# Mutating an antibody against a Methanoculleus DUF2769 domain-containing protein

Target, a DUF2769 domain-containing protein from Methanoculleus: MEKFEEIMRNMQRISPEEREKILEEEGRKCICGECPVYNACAKNAHEGFFCAWGKSFVCITSEEEEKCICPDCPVMADWGMKHIYHCTRGEERAQWFDQQIRK

Starting antibody Fv, with heavy and light chains each numbered sequentially: VH: EVQLVESGGGVVQPGGSLRLSCAASGFTFRDYPMHWVRQAPGKGLEWVSVIYRYANNTYYADSVKGRFSISRDDSKNSLYLQMNSLRTEDTALYYCAKEPEGEPYHPWRNGDAMDVWGQGTTVTVSS VL: QSVLTQPPSASGTPGQRVTISCSGSSSLIEDGYVNWYQQLPGTAPKLLIYSNDKRPSGVPDRFSGSKSGTSASLAISGLQSEDEADYYCAAEDDSFRVVFGGGTKLTVL

All structures and outcomes here are computed predictions, untested by experiment.

## Heavy p.Asn57Pro and light p.Ser95Asn

Would you expect these mutations to destabilise the complex?

Result: No, it is likely stabilised, and this variant becomes the reference, the best design so far and the basis for further mutations. In CDR-H2, heavy Asn57 hydrogen-bonds to the target's Glu34 backbone and rests on its Pro36, whereas proline only grazes Glu34. Light position 95 makes no lasting contact either way. Heavy Arg53 gains backbone hydrogen bonds to target Arg28 and Cys30, although some packing is lost elsewhere. Proline may help by reshaping the loop, but neither mutation is tested alone.

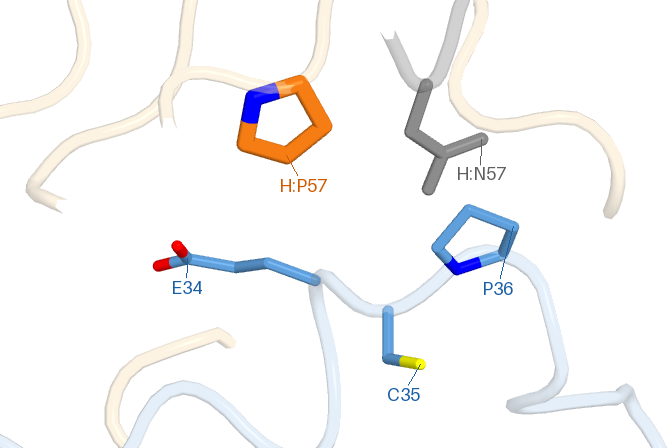
Heavy p.Asn57Pro beside target Glu34, Cys35 and Pro36, with the old side chain gray, the new one orange and target residues blue. Only one of the repeated predictions is pictured each time, with dashes for its possible hydrogen bonds; the text counts only contacts that most of the models share.

## Heavy p.Tyr52Arg and p.Trp108Phe

Would this variant bind any differently from the reference?

Result: Yes, much more weakly, by prediction. Heavy Arg52 keeps tyrosine's contact with target Glu34 and adds a salt bridge. In CDR-H3, heavy Trp108 lies against target Cys30, Cys32, Gly33, Tyr38 and Gly48. Phenylalanine reaches Lys43 but loses both cysteines and Gly48, suggesting that the smaller ring underfills this site.

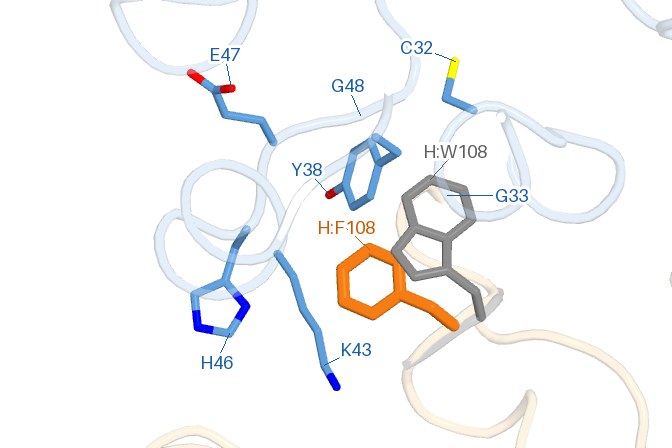
Heavy p.Trp108Phe with target Cys32, Gly33, Tyr38, Lys43 and Gly48.

## Heavy p.Tyr59Leu and p.Tyr105Ser

What is your best estimate: is binding strengthened, weakened or preserved?

Result: Greatly weakened, by this estimate, with no reliable binding arrangement. In the reference, heavy Tyr59 hydrogen-bonds to the target's Glu34 backbone. Heavy Tyr105, in CDR-H3, nestles against target Leu23, Glu24, Gly27, Phe49 and Trp53, hydrogen-bonding to the Glu24 and Gly27 backbones. Serine is probably too small to cover that partly hydrophobic surface.

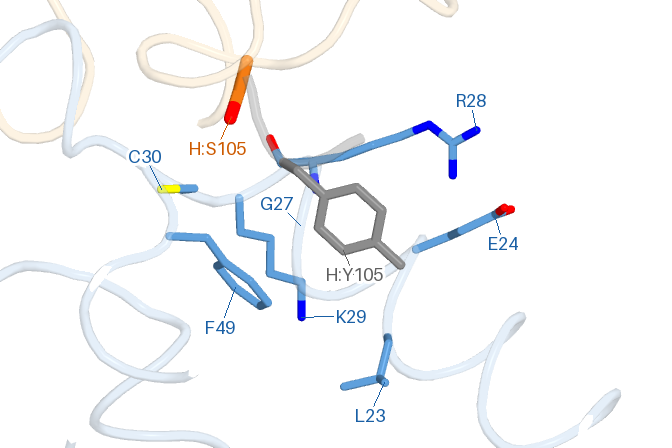
Heavy p.Tyr105Ser laid onto the reference pose, near target Leu23, Glu24, Gly27 and Phe49.

## Heavy p.Tyr52Phe and p.Tyr105Trp

Would you expect this pair to destabilise the complex?

Result: Yes, it is likely severely destabilised, and its geometry is uncertain. Both positions stay aromatic but lose a hydroxyl, heavy 52 beside target Glu34 and heavy 105 beside target Glu24. Tryptophan's bulk may also fit poorly, though the two effects cannot be separated.

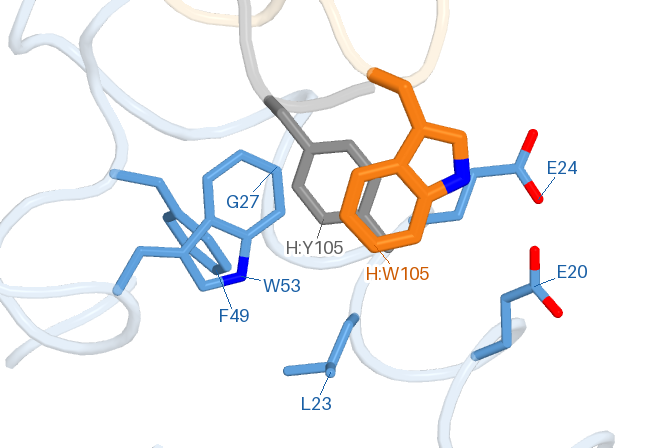
Heavy p.Tyr105Trp with target Leu23, Glu24, Phe49 and Trp53.

## Heavy p.Pro33Ala and p.Tyr105Arg

Would these mutations change how tightly the antibody binds?

Result: Yes, predicted binding is far weaker, with no dependable placement. Heavy Pro33, in CDR-H1, only brushes target Glu34. The likelier cause is heavy Arg105, whose flexible, charged chain seems a poor substitute for a ring against target Leu23, Phe49 and Trp53.

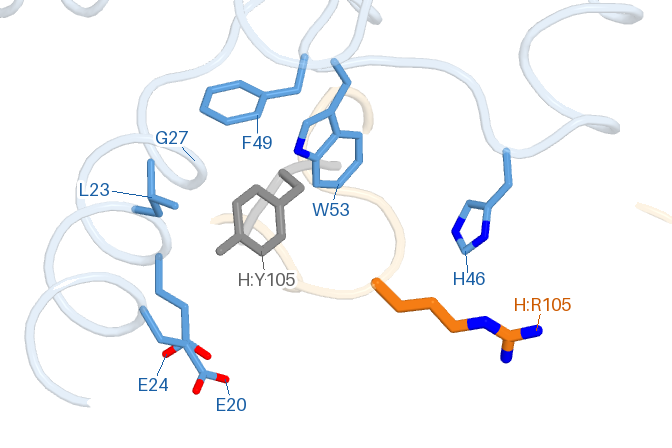
Heavy p.Tyr105Arg laid onto the reference pose, near target Leu23, Glu24, Phe49 and Trp53.

## Heavy p.Gly102Glu

Does this mutation strengthen, weaken or preserve binding?

Result: It weakens it sharply, by this estimate. Heavy Gly102, in CDR-H3, just skims target Arg28. Glutamate presses against Arg28 but brings its negative charge close to target Glu34. Heavy Tyr105 and His106 lose backbone hydrogen bonds to target Gly27 and His46, respectively. Repulsion, or the loss of glycine's flexibility, may distort the loop.

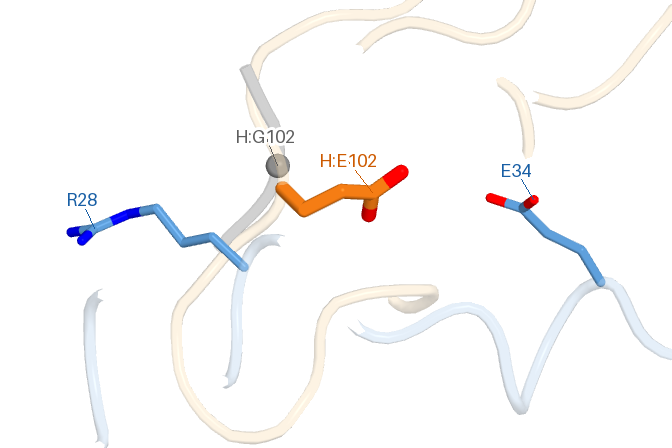
Heavy p.Gly102Glu with target Arg28 and Glu34.

## Heavy p.Ala55Glu and light p.Asp31Leu

Would you expect these mutations to make the complex less stable?

Result: Yes, likely far less stable, with no trustworthy docking. In the reference, heavy Ala55 tucks against target Ile69 and Asp72, and light Asp31, in CDR-L1, meets target Asn44. Glutamate could crowd the first site and repel Asp72, while leucine removes a polar partner from the second.

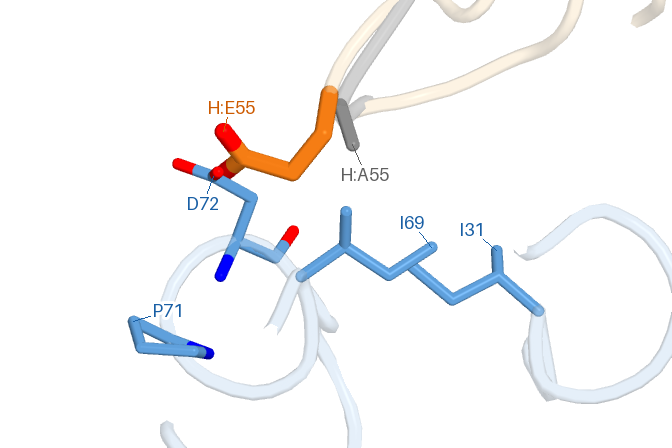
Heavy p.Ala55Glu laid onto the reference pose, near target Ile31, Ile69 and Asp72.

## Heavy p.Ala55Thr and p.Tyr105Arg

Would this variant hold the target any differently?

Result: Yes, far more weakly, and the prediction leaves its placement unresolved. Threonine adds branched bulk where heavy Ala55 meets target Ile69 and Asp72. Arginine again removes the heavy Tyr105 ring, so threonine's own effect is unknown.

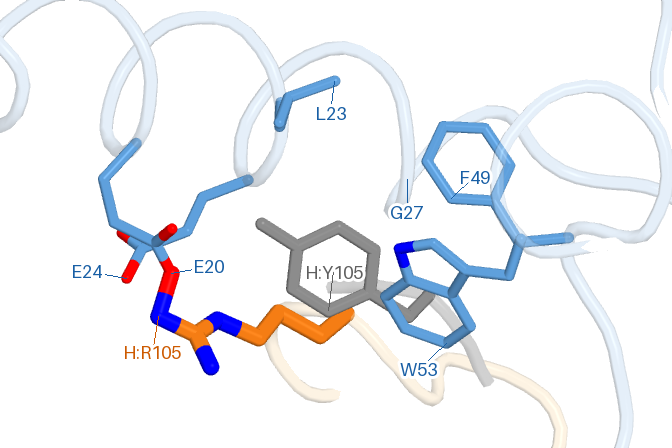
Heavy p.Tyr105Arg with target Glu20, Leu23, Glu24, Phe49 and Trp53.

## Heavy p.Glu103Trp and light p.Asp31Thr

What is your estimate: stronger, weaker or unchanged binding?

Result: Much weaker, by this estimate, with no convincing bound structure. Heavy Glu103 lightly touches target Gly27 and Arg28, and light Asp31 contacts target Asn44. Both mutations remove negative charge and tryptophan adds bulk, but these modest contacts do not explain so large a loss.

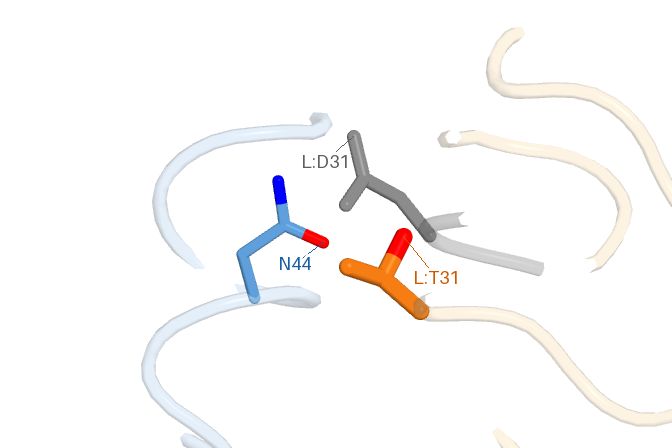
Light p.Asp31Thr beside target Asn44.

## Heavy p.Arg53Lys

Would you expect this mutation to destabilise the complex?

Result: Yes, it is likely heavily destabilised, and no reliable arrangement emerges. Heavy Arg53 hydrogen-bonds to the backbones of target Arg28 and Cys30, leans on Lys29 and forms a salt bridge with Glu34. Lysine keeps the charge, so what matters is probably arginine's broad guanidinium group, which can donate hydrogen bonds in several directions.

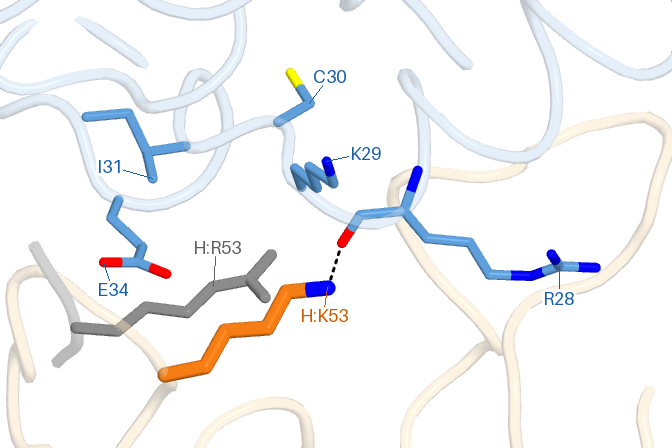
Heavy p.Arg53Lys with target Arg28, Lys29, Cys30 and Glu34.

## Heavy p.Tyr54Glu and p.Trp108Asn

Would this pair leave binding any different from the reference?

Result: Yes, weaker, and in a different predicted pose. Heavy Tyr54 ordinarily rests on target Lys29, Ile31 and Pro74. Glutamate instead hydrogen-bonds to target Ser15, unfavourably close to Glu17 and Glu18, while heavy Asn108 keeps no stable contact. Losing both aromatic groups plausibly releases the antibody from its original site.

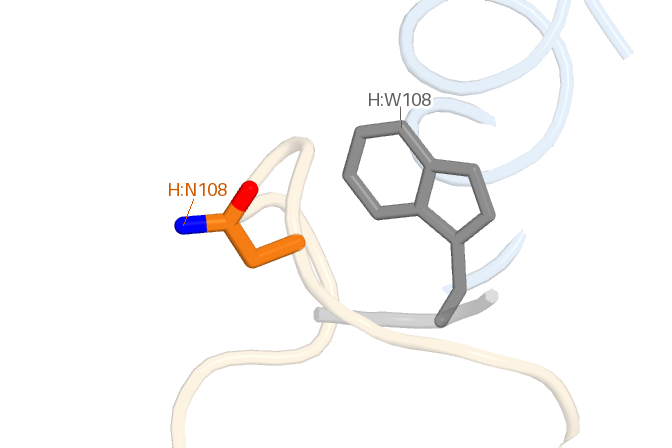
Heavy p.Trp108Asn with the reference laid onto the new pose, where no target residue is near enough to draw.

## Heavy p.Arg53Lys and p.Trp108Ser

Do you estimate that these mutations strengthen, weaken or preserve binding?

Result: They weaken it greatly, by this estimate, leaving the pose uncertain. Serine cannot span the surface that heavy Trp108 covers between target Cys30, Tyr38 and Gly48. However, heavy Lys53 is already very damaging alone, which obscures serine's share.

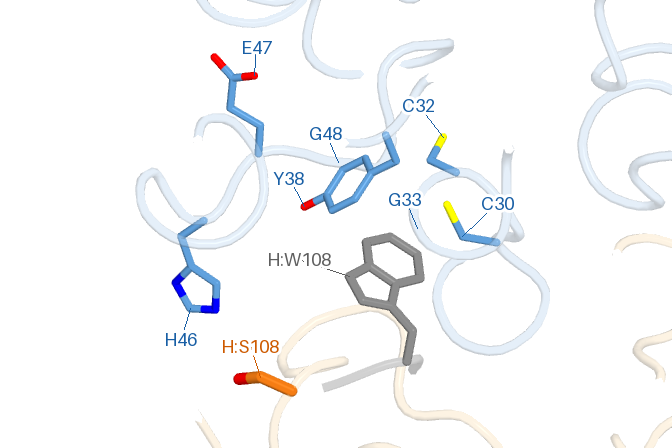
Heavy p.Trp108Ser laid onto the reference pose, near target Cys30, Cys32, Tyr38 and Gly48.

## Heavy p.Tyr52His and p.Pro104Leu

Would you expect the complex to lose stability?

Result: Yes, likely a great deal. Heavy His52 retains contact with target Glu34. Heavy Pro104 sits against target Glu24 and Arg28, but leucine only grazes them, and neighbouring heavy Tyr105 slips off target Leu23 and Glu24. Heavy Trp108 gains contact with target Glu47, evidently without compensating. Proline's rigidity may help position CDR-H3.

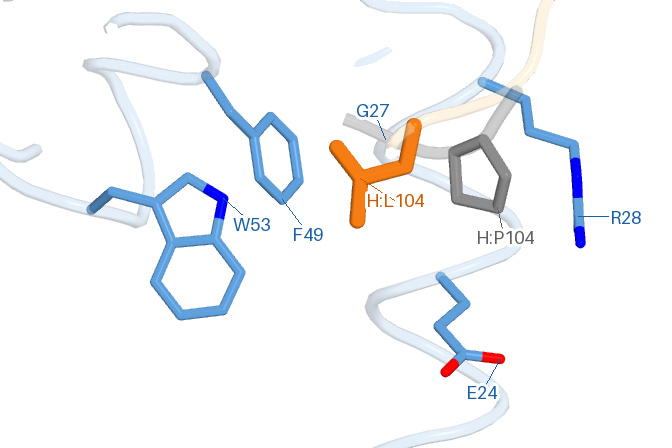
Heavy p.Pro104Leu with target Glu24, Gly27 and Arg28.

## Heavy p.Pro107Ile and light p.Phe96Arg

Would this variant bind any differently from the reference?

Result: No, predicted binding is essentially the same, and the reference stays. Heavy Ile107 gives up proline's contacts with target Arg28 and Cys30, and heavy Glu101 loses its salt bridge to Arg28. In CDR-L3, light Arg96 trades phenylalanine's contact with target Glu34 for a hydrogen bond to the Gly33 backbone. Gains and losses may cancel.

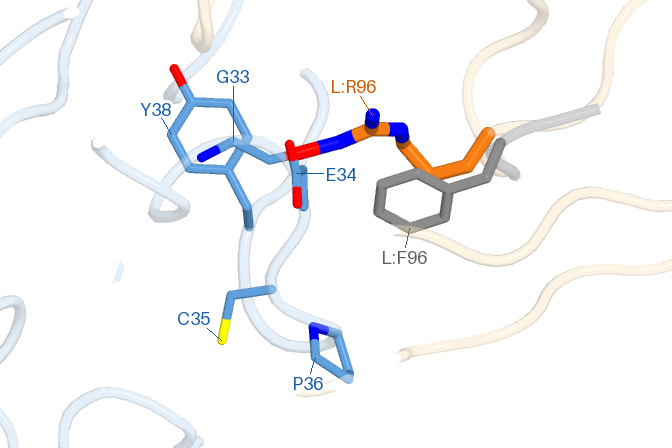
Light p.Phe96Arg with target Gly33, Glu34 and Tyr38.

## Heavy p.Tyr105Arg and light p.Ser27Gly

What is your best estimate of the effect on binding?

Result: It is greatly weakened, by this estimate, with no credible docking. Light Ser27 has no persistent target contact to lose. Suspicion therefore falls again on replacing the heavy Tyr105 ring, even though arginine's charge might seem to suit nearby target Glu20 and Glu24.

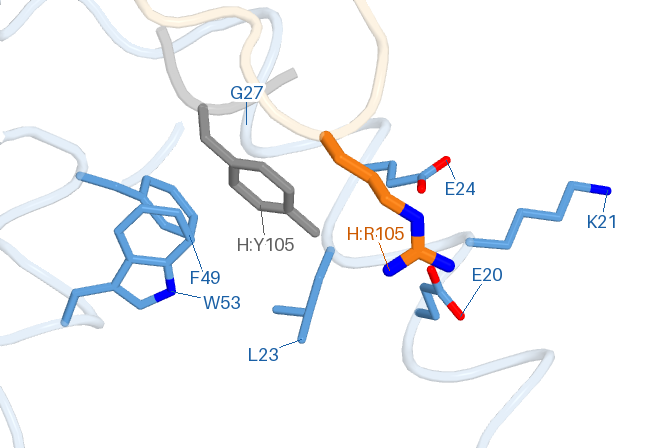
Heavy p.Tyr105Arg laid onto the reference pose, near target Glu20, Glu24, Phe49 and Trp53.

## Heavy p.Tyr52Lys

Would you expect this mutation to destabilise the complex?

Result: No, it is likely stabilised, and this variant becomes the reference. Lysine, like tyrosine, lies against target Glu34. Its positive charge may complement that acid, though no salt bridge appears and the contacts alone do not explain the gain. Arginine here accompanied heavy p.Trp108Phe, so that loss need not contradict this idea.

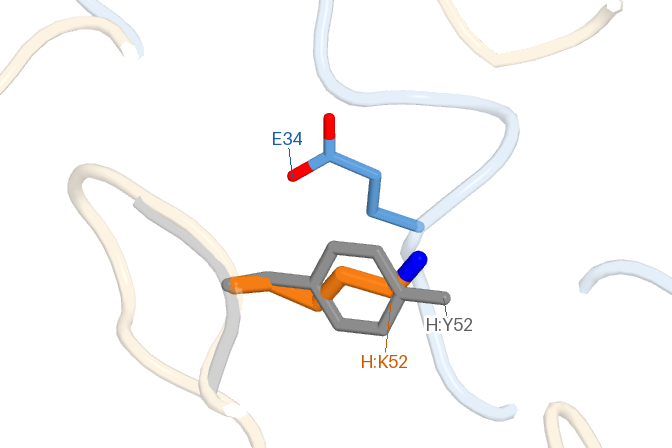
Heavy p.Tyr52Lys beside target Glu34.

## Heavy p.Tyr105Ser

Would this variant bind any differently from the new reference?

Result: Yes, much more weakly, by prediction. Serine keeps none of heavy Tyr105's contacts with target Leu23, Glu24, Gly27, Phe49 and Trp53. Heavy His106 also lets go of target His46 and Trp53, and heavy Pro107 of target Arg28. This single mutation suggests that the tyrosine anchors the surrounding loop.

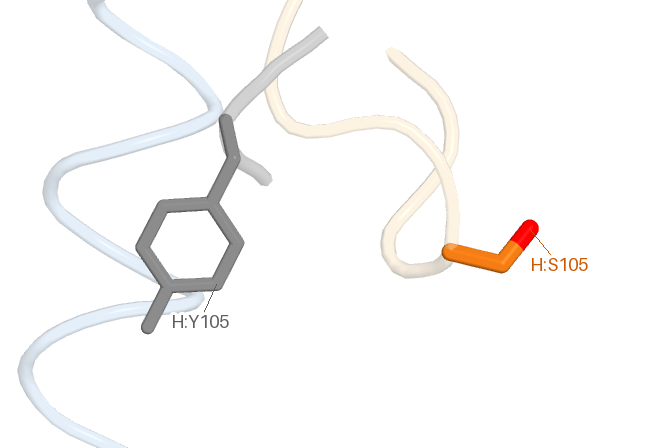
Heavy p.Tyr105Ser with the reference laid onto the new pose, where no target residue is near enough to draw.

## Heavy p.Tyr59Ser and p.Asp112Gly

Does this pair strengthen, weaken or preserve binding?

Result: It strengthens it, by this estimate, and the variant becomes the reference. Heavy Ser59 loses tyrosine's hydrogen bond to the target's Glu34 backbone, and heavy Arg53 loses its salt bridge to Glu34. Heavy position 112, in CDR-H3, has no lasting contact before or after. The contacts do not explain the improvement, and neither mutation can be credited alone.

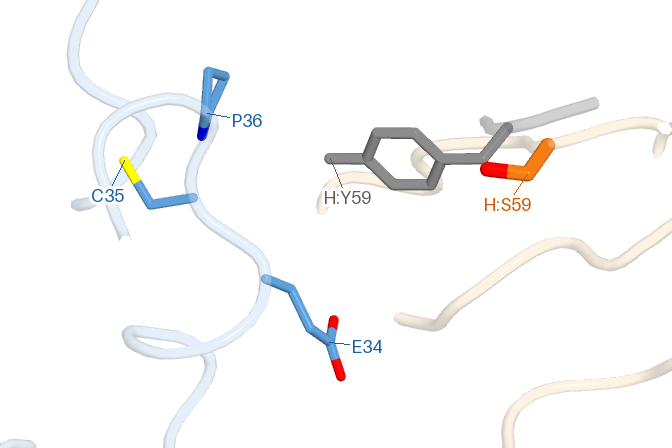
Heavy p.Tyr59Ser with target Glu34, Cys35 and Pro36.

## The resulting design

The best design carries heavy p.Tyr52Lys, p.Asn57Pro, p.Tyr59Ser and p.Asp112Gly, plus light p.Ser95Asn. It is predicted to bind far better than the starting antibody, with a confidently modelled interface.

Its sequence: VH: EVQLVESGGGVVQPGGSLRLSCAASGFTFRDYPMHWVRQAPGKGLEWVSVIKRYANPTSYADSVKGRFSISRDDSKNSLYLQMNSLRTEDTALYYCAKEPEGEPYHPWRNGGAMDVWGQGTTVTVSS VL: QSVLTQPPSASGTPGQRVTISCSGSSSLIEDGYVNWYQQLPGTAPKLLIYSNDKRPSGVPDRFSGSKSGTSASLAISGLQSEDEADYYCAAEDDNFRVVFGGGTKLTVL

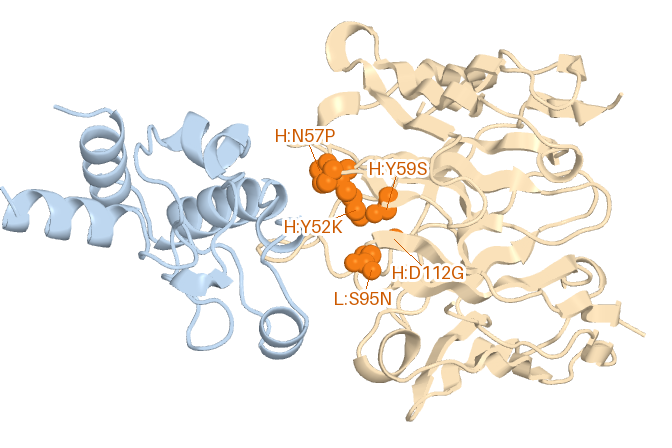
The whole final complex, with the target pale blue, the antibody pale orange and side chains that differ from the start as orange spheres.

## What this target wants from a binder

The predictions favour an interface carried by heavy CDR-H2 and CDR-H3. Single mutations support tyrosine at heavy 105, covering target Leu23, Phe49 and Trp53; arginine at heavy 53, bonding to the target's Arg28 and Cys30 backbones; lysine at heavy 52, beside target Glu34; and glycine rather than glutamate at heavy 102.

Paired mutations suggest, less firmly, keeping the large Trp108 ring against target Cys30 to Gly33, Tyr38 and Gly48, along with aromatic Tyr54, small Ala55 and rigid Pro104, all on the heavy chain. The light chain adds a salt bridge from Asp94 to target Lys43 and contact between Phe96 and target Glu34.

The predictions disfavour shrinking or charging the aromatic anchors, placing acids near target Glu34 or perhaps Asp72, and assuming that lysine can stand in for arginine. The hydrogen bonds from heavy 57 and 59 to target Glu34 appear dispensable, so those positions offer more room for change.